User: The target is a BLUF domain-containing protein from Curtobacterium.

Its sequence: MLSLIYSSVATRSLDDDDLAGLLAQSRRANAENDITGVLLFRNGYFLQLLEGPDQAVRAKMATIKHDDRHTKVTVLTEELIEERQFPEWTMGYPAEDTDVEQAPGYRTTFDDLDAADGTQISSLPALRELIRWFRPSPR

The starting antibody Fv: VH: EVQLVESGGGLVQPGGSLRLSCAASGFKKKSLDIHWVRQAPGKGLEWVAYIYSSGSQTYYADSVKGRFTISADTSKNTAYLQMNSLRAEDTAVYYCARALGKFYGGPSPLAYWGQGTLVTVSS VL: DIQMTQSPSSLSASVGDRVTITCRASQSIAYGVAWYQQKPGKAPKLLIYSTKTLYSGVPSRFSGSRSGTDFTLTISSLQPEDFATYYCQQVAYFPGTFGQGTKVEIK

Folding the sequences together gives this model.
């Protein structure tokens, strides 16, 4: 199956209702297409992981590229995987008061996005640490 | 560690109202994301409502929309379920529960449960 | 809404038996299934999340699997403390629908 991480630049601010609507729609569509993943929206950037069947993920990316809520959609990683990182989440989104800024790799990843106007990162390990941090722990 | 305690159950007539409370303790995060799940006597589990207090996001089962309102007071680490226009079929043990992990805004594996509070709707 | 069709509704088994409980989702939900154990007068306890991942403290005799929209809970060697009612729940999107439950009883 395919695992893909992209970044993008929001074209406008998202209020809580906009975000709730986006998440609800994405979760339903992703369930129907056997897609799981995580979405992070910070400092005007989207960062999203998508996991699922190759064709479903590629079709989802085609839809994402035409969404007018963002621009500069940039694929950061694309790889074949044997196991999902977020198998229970059709679209995980962290709580706003979660200490995501303390997550390993967050500062490096978002400093890079700021420096490149949302179009590249310099450390794949930093990005992977950030994504791994969202996985549930036994407590 | 994490503890959830329901209160406010009791006997009420059809058409009446009742407010349930879910007091949470033992977690460090400010956000309060609480599910309500009910179980009628001798029956299965039914998801009822969800709140994410930091984002003011609420979701309801169709069976309770327009009659039940979920709310939260994060300063007291407490969620509430206001139940209006109660019917006999609302008779159940009401559990509050909290999900596993750092995500919000969806149904989730419910790792933490209270002991439940009984609501009986009867003439 | 996603329907979770759980079967059987009840079963009788002896200590040491292999027990299999199945839930079928009415549509694709990826791996978004959790399994719960409930004893009379108690709150449910989470056993398995993400279809096959054991929650903390759950014995290794419990396992979960997926084949398409069919999800299975297996108890490899039934113990006296495993006589309870079991529920599946889809956790892909709201409403988080439960199966009807399976009561596992002593034969």
């Amino acid at each position: 199956m395919l695992s893909l991480i992209y970044s993008s630049v929001a074209t406008r601010s998202l209020d809580d209702d906009d975000l709730a609507g986006l998440l609800a729609q994405s979760r339903r569509a992703n369930a129907e297409n056997d897609i799981t993943g995580v979405l992070l929206f910070r400092n005007g950037y989207f960062l999203q992981l998508l996991e699922g069947p190759d064709q479903a993920v590629r079709a989802k990316m085609a839809t994402i590229k035409h969404d007018d809520r963002h621009t500069k959609v940039t694929v950061l990683t694309e790889e074949l995987i044997e196991e999902r990182q977020f198998p229970e989440w059709t679209m995980g989104y962290p709580a706003e008061d979660t200490d995501v800024e303390q997550a390993p790799g967050y500062r490096t990843t978002f400093d890079d996005l700021d420096a490149a106007d949302g179009t590249q990162i310099s450390s794949l390990p930093a990005l992977r640490e950030l994504i791994r941090w969202f996985r549930p722990s036994p407590r | 560690e994490v503890q959830l305690v329901e209160s406010g159950g009791g006997l009420v007539q059809p058409g009446g109202s009742l407010r349930l409370s879910c007091a949470a303790s033992g977690f460090k995060k400010k956000s309060l994301d609480i599910h309500w799940v009910r179980q009628a006597p001798g029956k299965g589990l039914e998801w009822v409502a969800y709140i994410y207090s930091s984002g003011s996001q609420t979701y309801y089962a169709d069976s309770v929309k327009g009659r039940f309102t979920i709310s939260a007071d994060t300063s007291k680490n407490t969620a509430y379920l206001q139940m209006n226009s109660l019917r006999a079929e609302d008779t159940a043990v009401y559990y509050c529960a909290r999900a596993l992990g750092k995500f919000y805004g969806g149904p989730s594996p419910l790792a933490y449960w209270g002991q439940g509070t009984l609501v009986t709707v009867s003439s | 809404d996603i329907q979770m069709t759980q079967s059987p509704s009840s079963l009788s088994a002896s200590v040491g038996d292999r027990v299999t409980i199945t839930c079928r989702a009415s549509q694709s939900i990826a791996y978004g299934v959790a399994w719960y154990q409930q004893k009379p007068g108690k709150a449910p306890k989470l056993l398995i999340y993400s279809t096959k991942t054991l929650y903390s403290g759950v014995p290794s005799r419990f396992s979960g699997s997926r084949s398409g929209t069919d999800f299975t809970l297996t108890i490899s060697s039934l113990q006296p403390e495993d006589f309870a009612t079991y529920y599946c729940q889809q956790v892909a999107y709201f409403p988080g629908t439960f199966g009807q439950g399976t009561k596992v009883e002593i034969k």

Where is the binding site?

Model: It spans the target's helical face around Arg27, a loop running from Glu83 to Thr98, and Trp133 and Phe134 near the C-terminus. Numbering is sequential along each chain. The structures and binding effects may be plausible, but all are computed, not measured.

User: What does light-chain Y31Q do?

Model: Tyr31 rests against target Arg84 and Pro87, sharing a backbone hydrogen bond with the proline. Predicted affinity rises, and the edit is kept. Gln31 loses that bond but still touches Pro87 and hydrogen-bonds to Arg84, which probably prefers a polar partner.

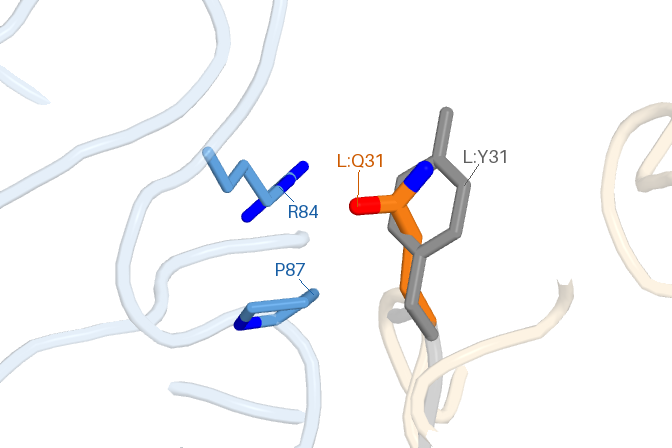
Light-chain Y31Q beside target Arg84 and Pro87, with the old side chain gray, the new one orange and target residues blue. The close-ups each come from a single predicted structure, whose polar contacts are dashed; the text follows the consensus of the predictions, so the two can differ.

User: And light-chain S50D?

Model: Ser50 touches target Pro87 and hydrogen-bonds to Glu88. Computed binding goes down sharply against the best design so far. The variant cannot be placed reliably, though repulsion from Glu88 is a plausible cause.

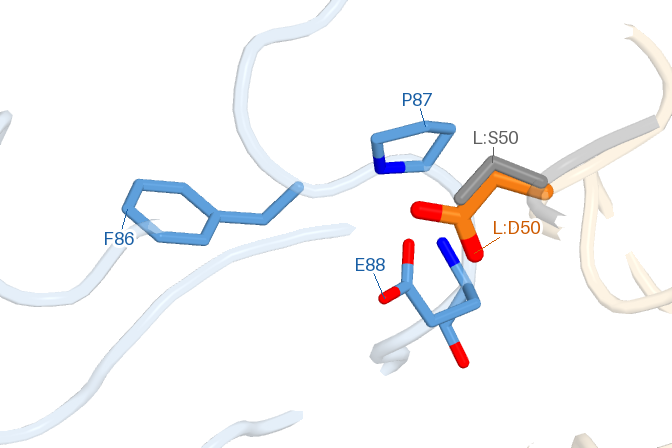
Light-chain S50D, overlaid on the earlier pose, near target Pro87 and Glu88.

User: What about heavy-chain G55K?

Model: Gly55, in CDR-H2, has no consistent target contact. Predicted affinity is higher with lysine, so this edit carries forward too. Lys55 forms a salt bridge with target Asp16, apparently using a charge that glycine cannot reach.

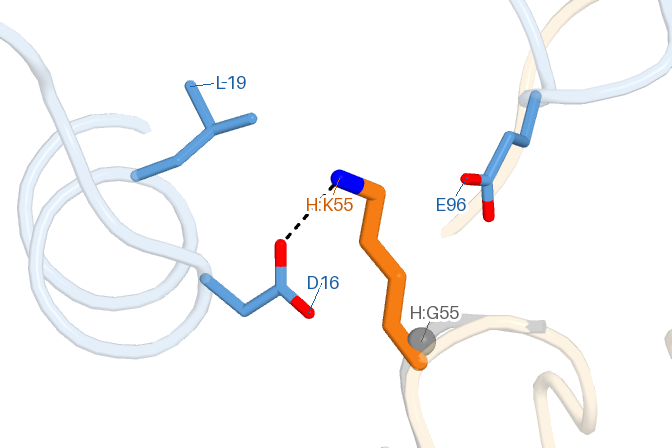
Heavy-chain G55K with target Asp16, Leu19 and Glu96.

User: How does heavy-chain F103V fare?

Model: Phe103, in CDR-H3, nestles among target Val38, Phe86, Trp89, Gly92, Tyr93, Pro94 and Phe134. Predicted affinity falls steeply, and no dependable bound structure emerges. Valine is probably too small to fill this largely hydrophobic pocket.

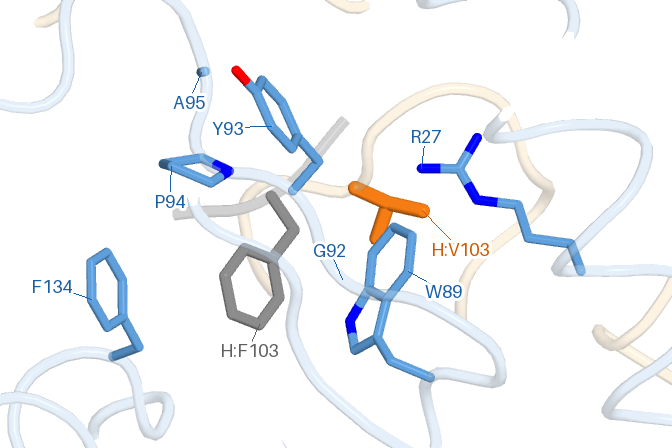
Heavy-chain F103V, overlaid on the earlier pose, among target Trp89, Tyr93 and Phe134.

User: What if heavy-chain K102R accompanies light-chain Q31F?

Model: Heavy-chain Lys102 hydrogen-bonds to target Ala95, Thr98 and Trp133 and lies against Thr98, Trp133 and Phe134. Light-chain Gln31 contacts target Arg84 and Pro87. Predicted affinity is lower for K102R/Q31F, so neither edit stays. The arginine loses Phe134, the phenylalanine loses Arg84, and light-chain Arg66 loses its salt bridge to target Asp34. New contacts elsewhere apparently fail to compensate, but this variant cannot apportion the blame.

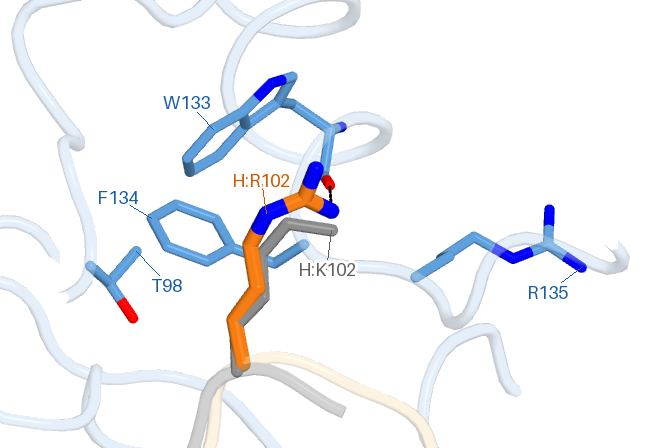
Heavy-chain K102R with target Thr98, Trp133 and Phe134.

User: And light-chain Q27N?

Model: Gln27 only grazes target Glu32. Computed binding is essentially unchanged, and the edit is not adopted. Asn27 makes no lasting contact, suggesting that this peripheral position contributes little.

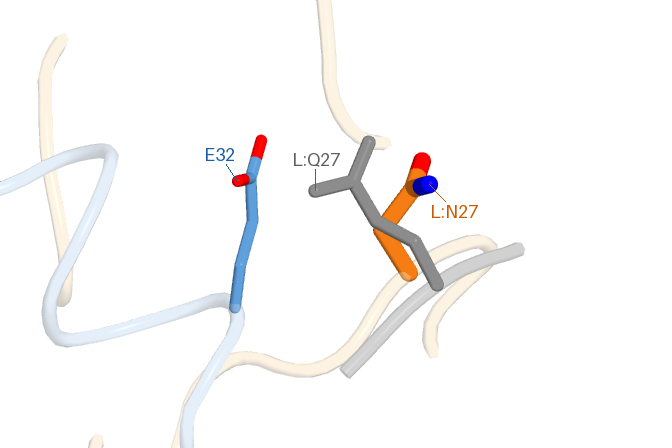
Light-chain Q27N near target Glu32.

User: What happens with heavy-chain S108P?

Model: Ser108 brushes target Trp89. Predicted affinity is far lower, with no trustworthy placement of the antibody. So light a contact hardly explains the loss; proline may distort the CDR-H3 backbone.

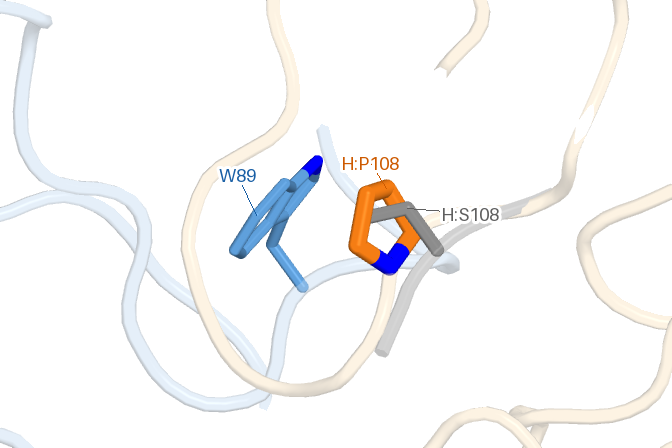
Heavy-chain S108P, overlaid on the earlier pose, beside target Trp89.

User: How about light-chain G32S/V91T?

Model: Gly32 lightly touches target Pro87, as Val91 does target Glu88. Computed binding goes up, making this the best design so far. Ser32 skims target Pro87, Glu88 and Thr90, while Thr91 stays beside Glu88. Small hydroxyl groups may suit this loop, but these faint contacts leave the gain unexplained, and neither edit can be credited alone.

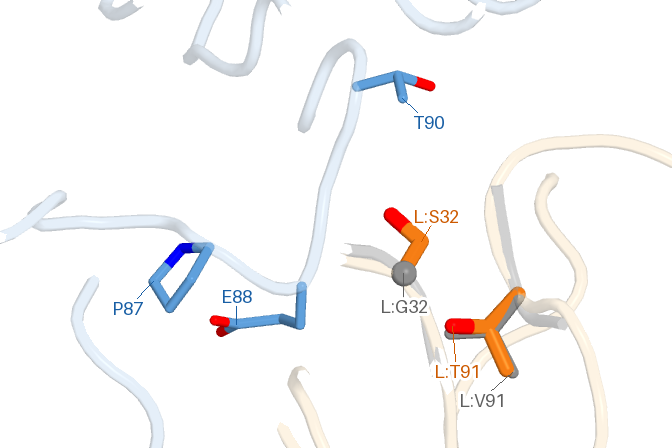
Light-chain G32S/V91T with target Pro87, Glu88 and Thr90.

User: What does light-chain A92N do?

Model: The Ala92 backbone hydrogen-bonds to target Thr90. Predicted affinity falls a long way. Asn92 also bonds to Thr90, but light-chain Gln31 loses its bond to target Arg84, and light-chain Ser28 and Ala30 lose their packing against target Glu32 and Asp34. The larger side chain may displace neighboring CDR-L1.

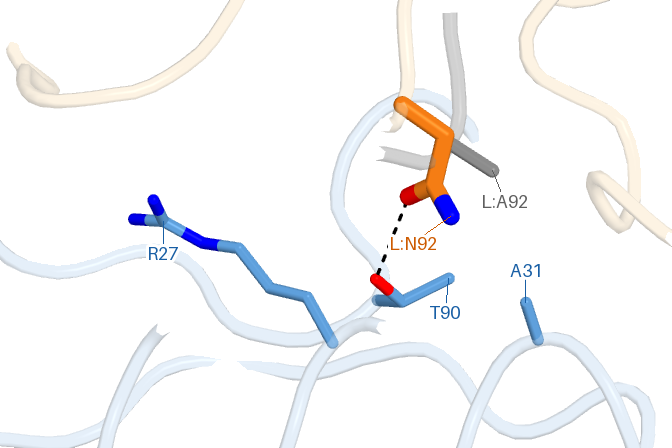
Light-chain A92N with target Arg27, Ala31 and Thr90.

User: And light-chain Q31F alone?

Model: Gln31 lies against target Arg84 and Pro87, hydrogen-bonding to the arginine. With phenylalanine, predicted affinity is much lower. The ring touches both residues but cannot make that bond, which supports the idea that glutamine's amide is also its advantage over tyrosine.

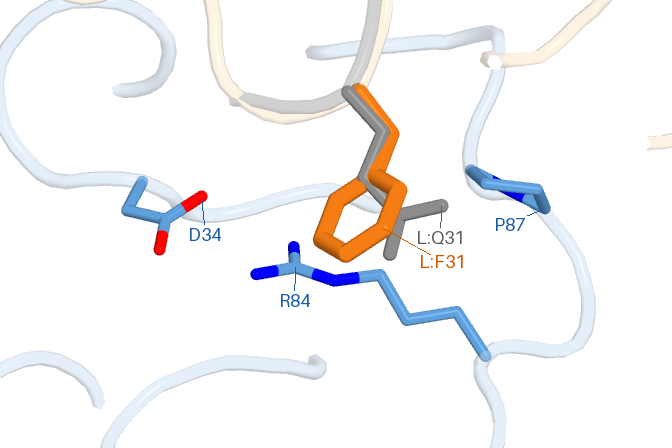
Light-chain Q31F with target Asp34, Arg84 and Pro87.

User: What about heavy-chain Q57W with light-chain A92N?

Model: Heavy-chain Gln57 just reaches target Asp16 and Ala20, while light-chain Ala92 bonds to target Thr90. Computed binding goes down heavily for Q57W/A92N, and its bound arrangement is uncertain. A92N could account for this by itself, so the tryptophan's effect remains unknown.

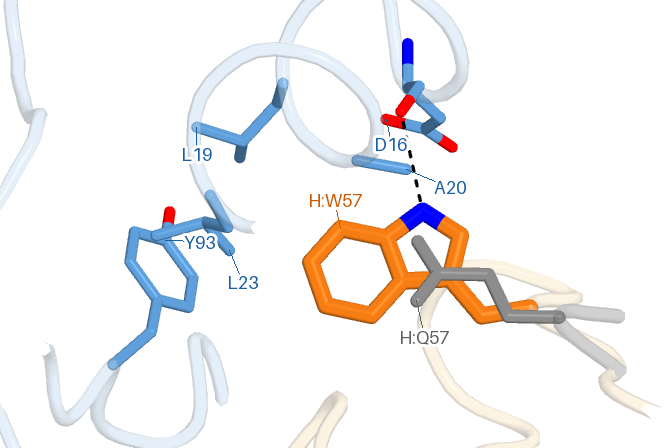
Heavy-chain Q57W near target Asp16, Ala20 and Leu23.

User: How does light-chain Y93G fare?

Model: Tyr93 lies along the target helix at Arg27, Arg28 and Ala31. Predicted affinity falls sharply. Glycine holds none of these contacts, and the bond from light-chain Ala92 to target Thr90 disappears too. The ring likely both covers the helix and steadies CDR-L3.

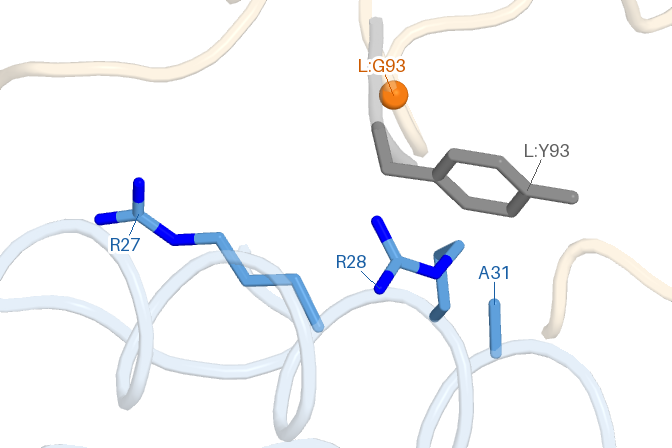
Light-chain Y93G with target Arg27, Arg28 and Ala31.

User: And heavy-chain K30S?

Model: Lys30 hydrogen-bonds to target Asp97 through its backbone. Predicted affinity stays about level, and lysine is retained. Ser30 makes the same bond, which probably explains why the side chain matters little.

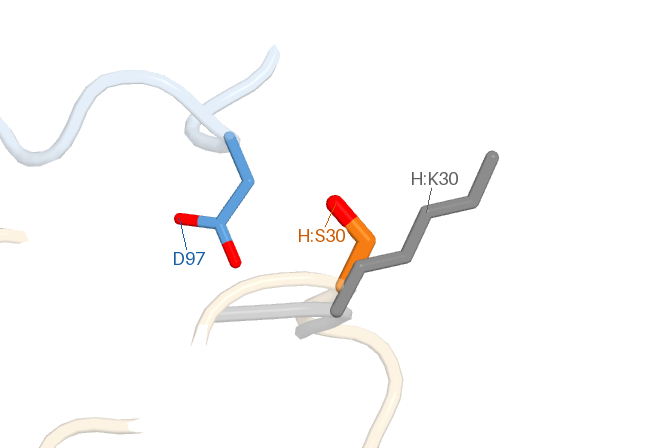
Heavy-chain K30S beside target Asp97.

User: What happens with heavy-chain Y52V?

Model: Tyr52 sits against target Ala95 and hydrogen-bonds to the Glu96 backbone. Computed binding goes far down, leaving no reliable model of the complex. Valine, short and without a hydroxyl, presumably cannot replace those interactions.

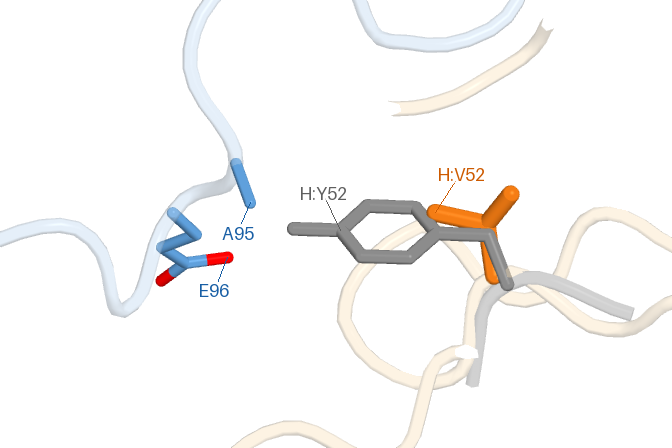
Heavy-chain Y52V near target Ala95 and Glu96.

User: What about heavy-chain K102Q?

Model: Lys102 bonds to the backbones of target Ala95 and Trp133 and lies against Thr98, Trp133 and Phe134. This variant's predicted affinity is much lower. Gln102 keeps the hydrogen bonds but loses the packing against both aromatic residues, which probably favor lysine's long, positively charged side chain.

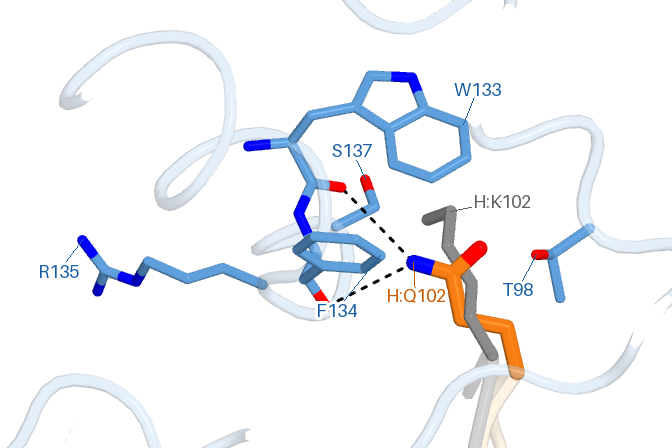
Heavy-chain K102Q with target Thr98, Trp133 and Phe134.

User: How does K102R/Q31F behave on the best design so far?

Model: Heavy-chain Lys102 has those same contacts, and light-chain Gln31 bonds to target Arg84. Here predicted affinity falls steeply. The arginine keeps target Trp133 but loses Phe134, and the phenylalanine touches Arg84 without a hydrogen bond. Since Q31F alone is very costly, the arginine's share is unclear.

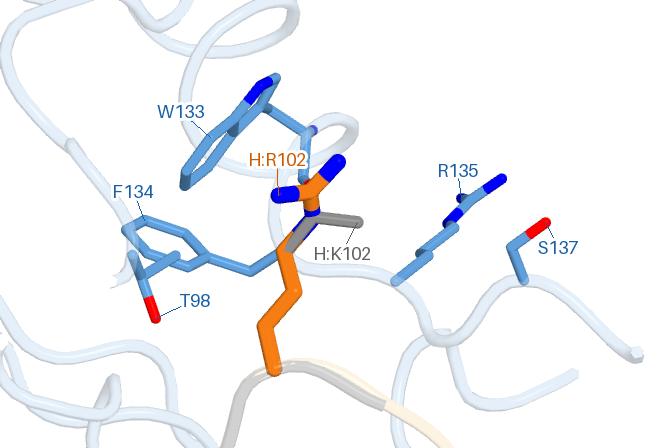
Heavy-chain K102R beside target Thr98, Trp133 and Phe134.

User: And heavy-chain Y52K?

Model: Tyr52 still contacts target Ala95 and the Glu96 backbone. Computed binding goes down sharply, and the variant has no convincing placement. As with valine, losing the ring and its hydroxyl is the likely cause; length and charge appear to be no substitute.

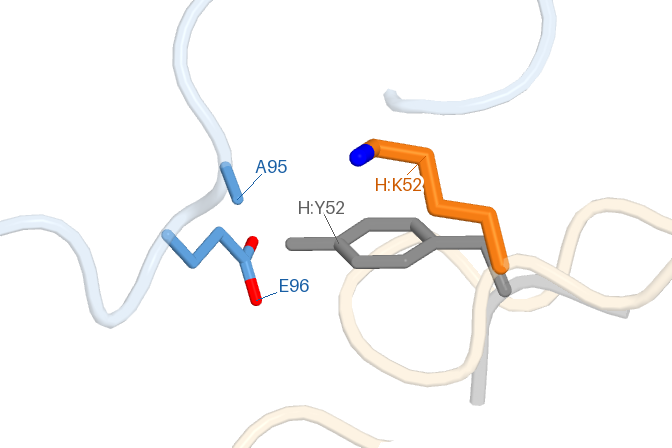
Heavy-chain Y52K, overlaid on the earlier pose, near target Ala95 and Glu96.

User: Which design is best overall?

Model: The one carrying heavy-chain G55K and light-chain Y31Q/G32S/V91T. Its predicted affinity is far higher than the starting design's, with moderate confidence in the modelled interface.

Its sequence: VH: EVQLVESGGGLVQPGGSLRLSCAASGFKKKSLDIHWVRQAPGKGLEWVAYIYSSKSQTYYADSVKGRFTISADTSKNTAYLQMNSLRAEDTAVYYCARALGKFYGGPSPLAYWGQGTLVTVSS VL: DIQMTQSPSSLSASVGDRVTITCRASQSIAQSVAWYQQKPGKAPKLLIYSTKTLYSGVPSRFSGSRSGTDFTLTISSLQPEDFATYYCQQTAYFPGTFGQGTKVEIK

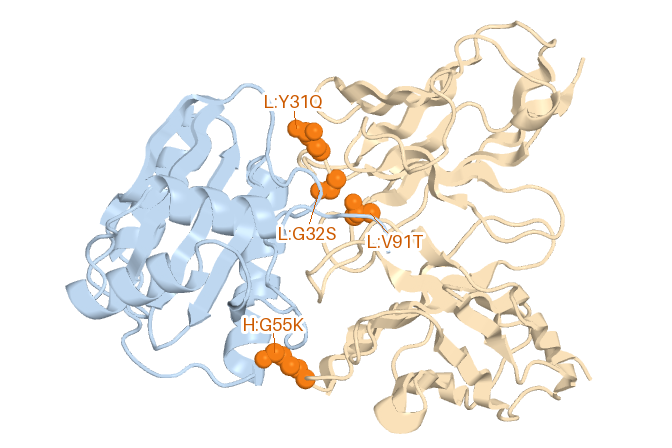
The final complex, with the target pale blue, the binder pale orange and side chains that differ from the start as orange spheres.

User: What does this target want from a binder?

Model: The predictions favor aromatic anchors: heavy-chain Phe103 in the hydrophobic pocket, heavy-chain Tyr52 at target Ala95 and Glu96, and light-chain Tyr93 on the helix. They also favor heavy-chain Lys102 against target Trp133 and Phe134, and heavy-chain Lys55, which pairs with target Asp16 and Glu96 in the final model.

Along the target loop from Arg84 to Thr90, the preferred light-chain residues are a hydrogen-bonding Gln31, a small Ser50 and Ala92, and Ser32 with Thr91 as a pair.

To preserve predicted affinity, avoid replacing the aromatic anchors or putting glutamine at heavy-chain 102 or proline at 108. On the light-chain side, avoid an aromatic ring at 31, aspartate at 50 and asparagine at 92.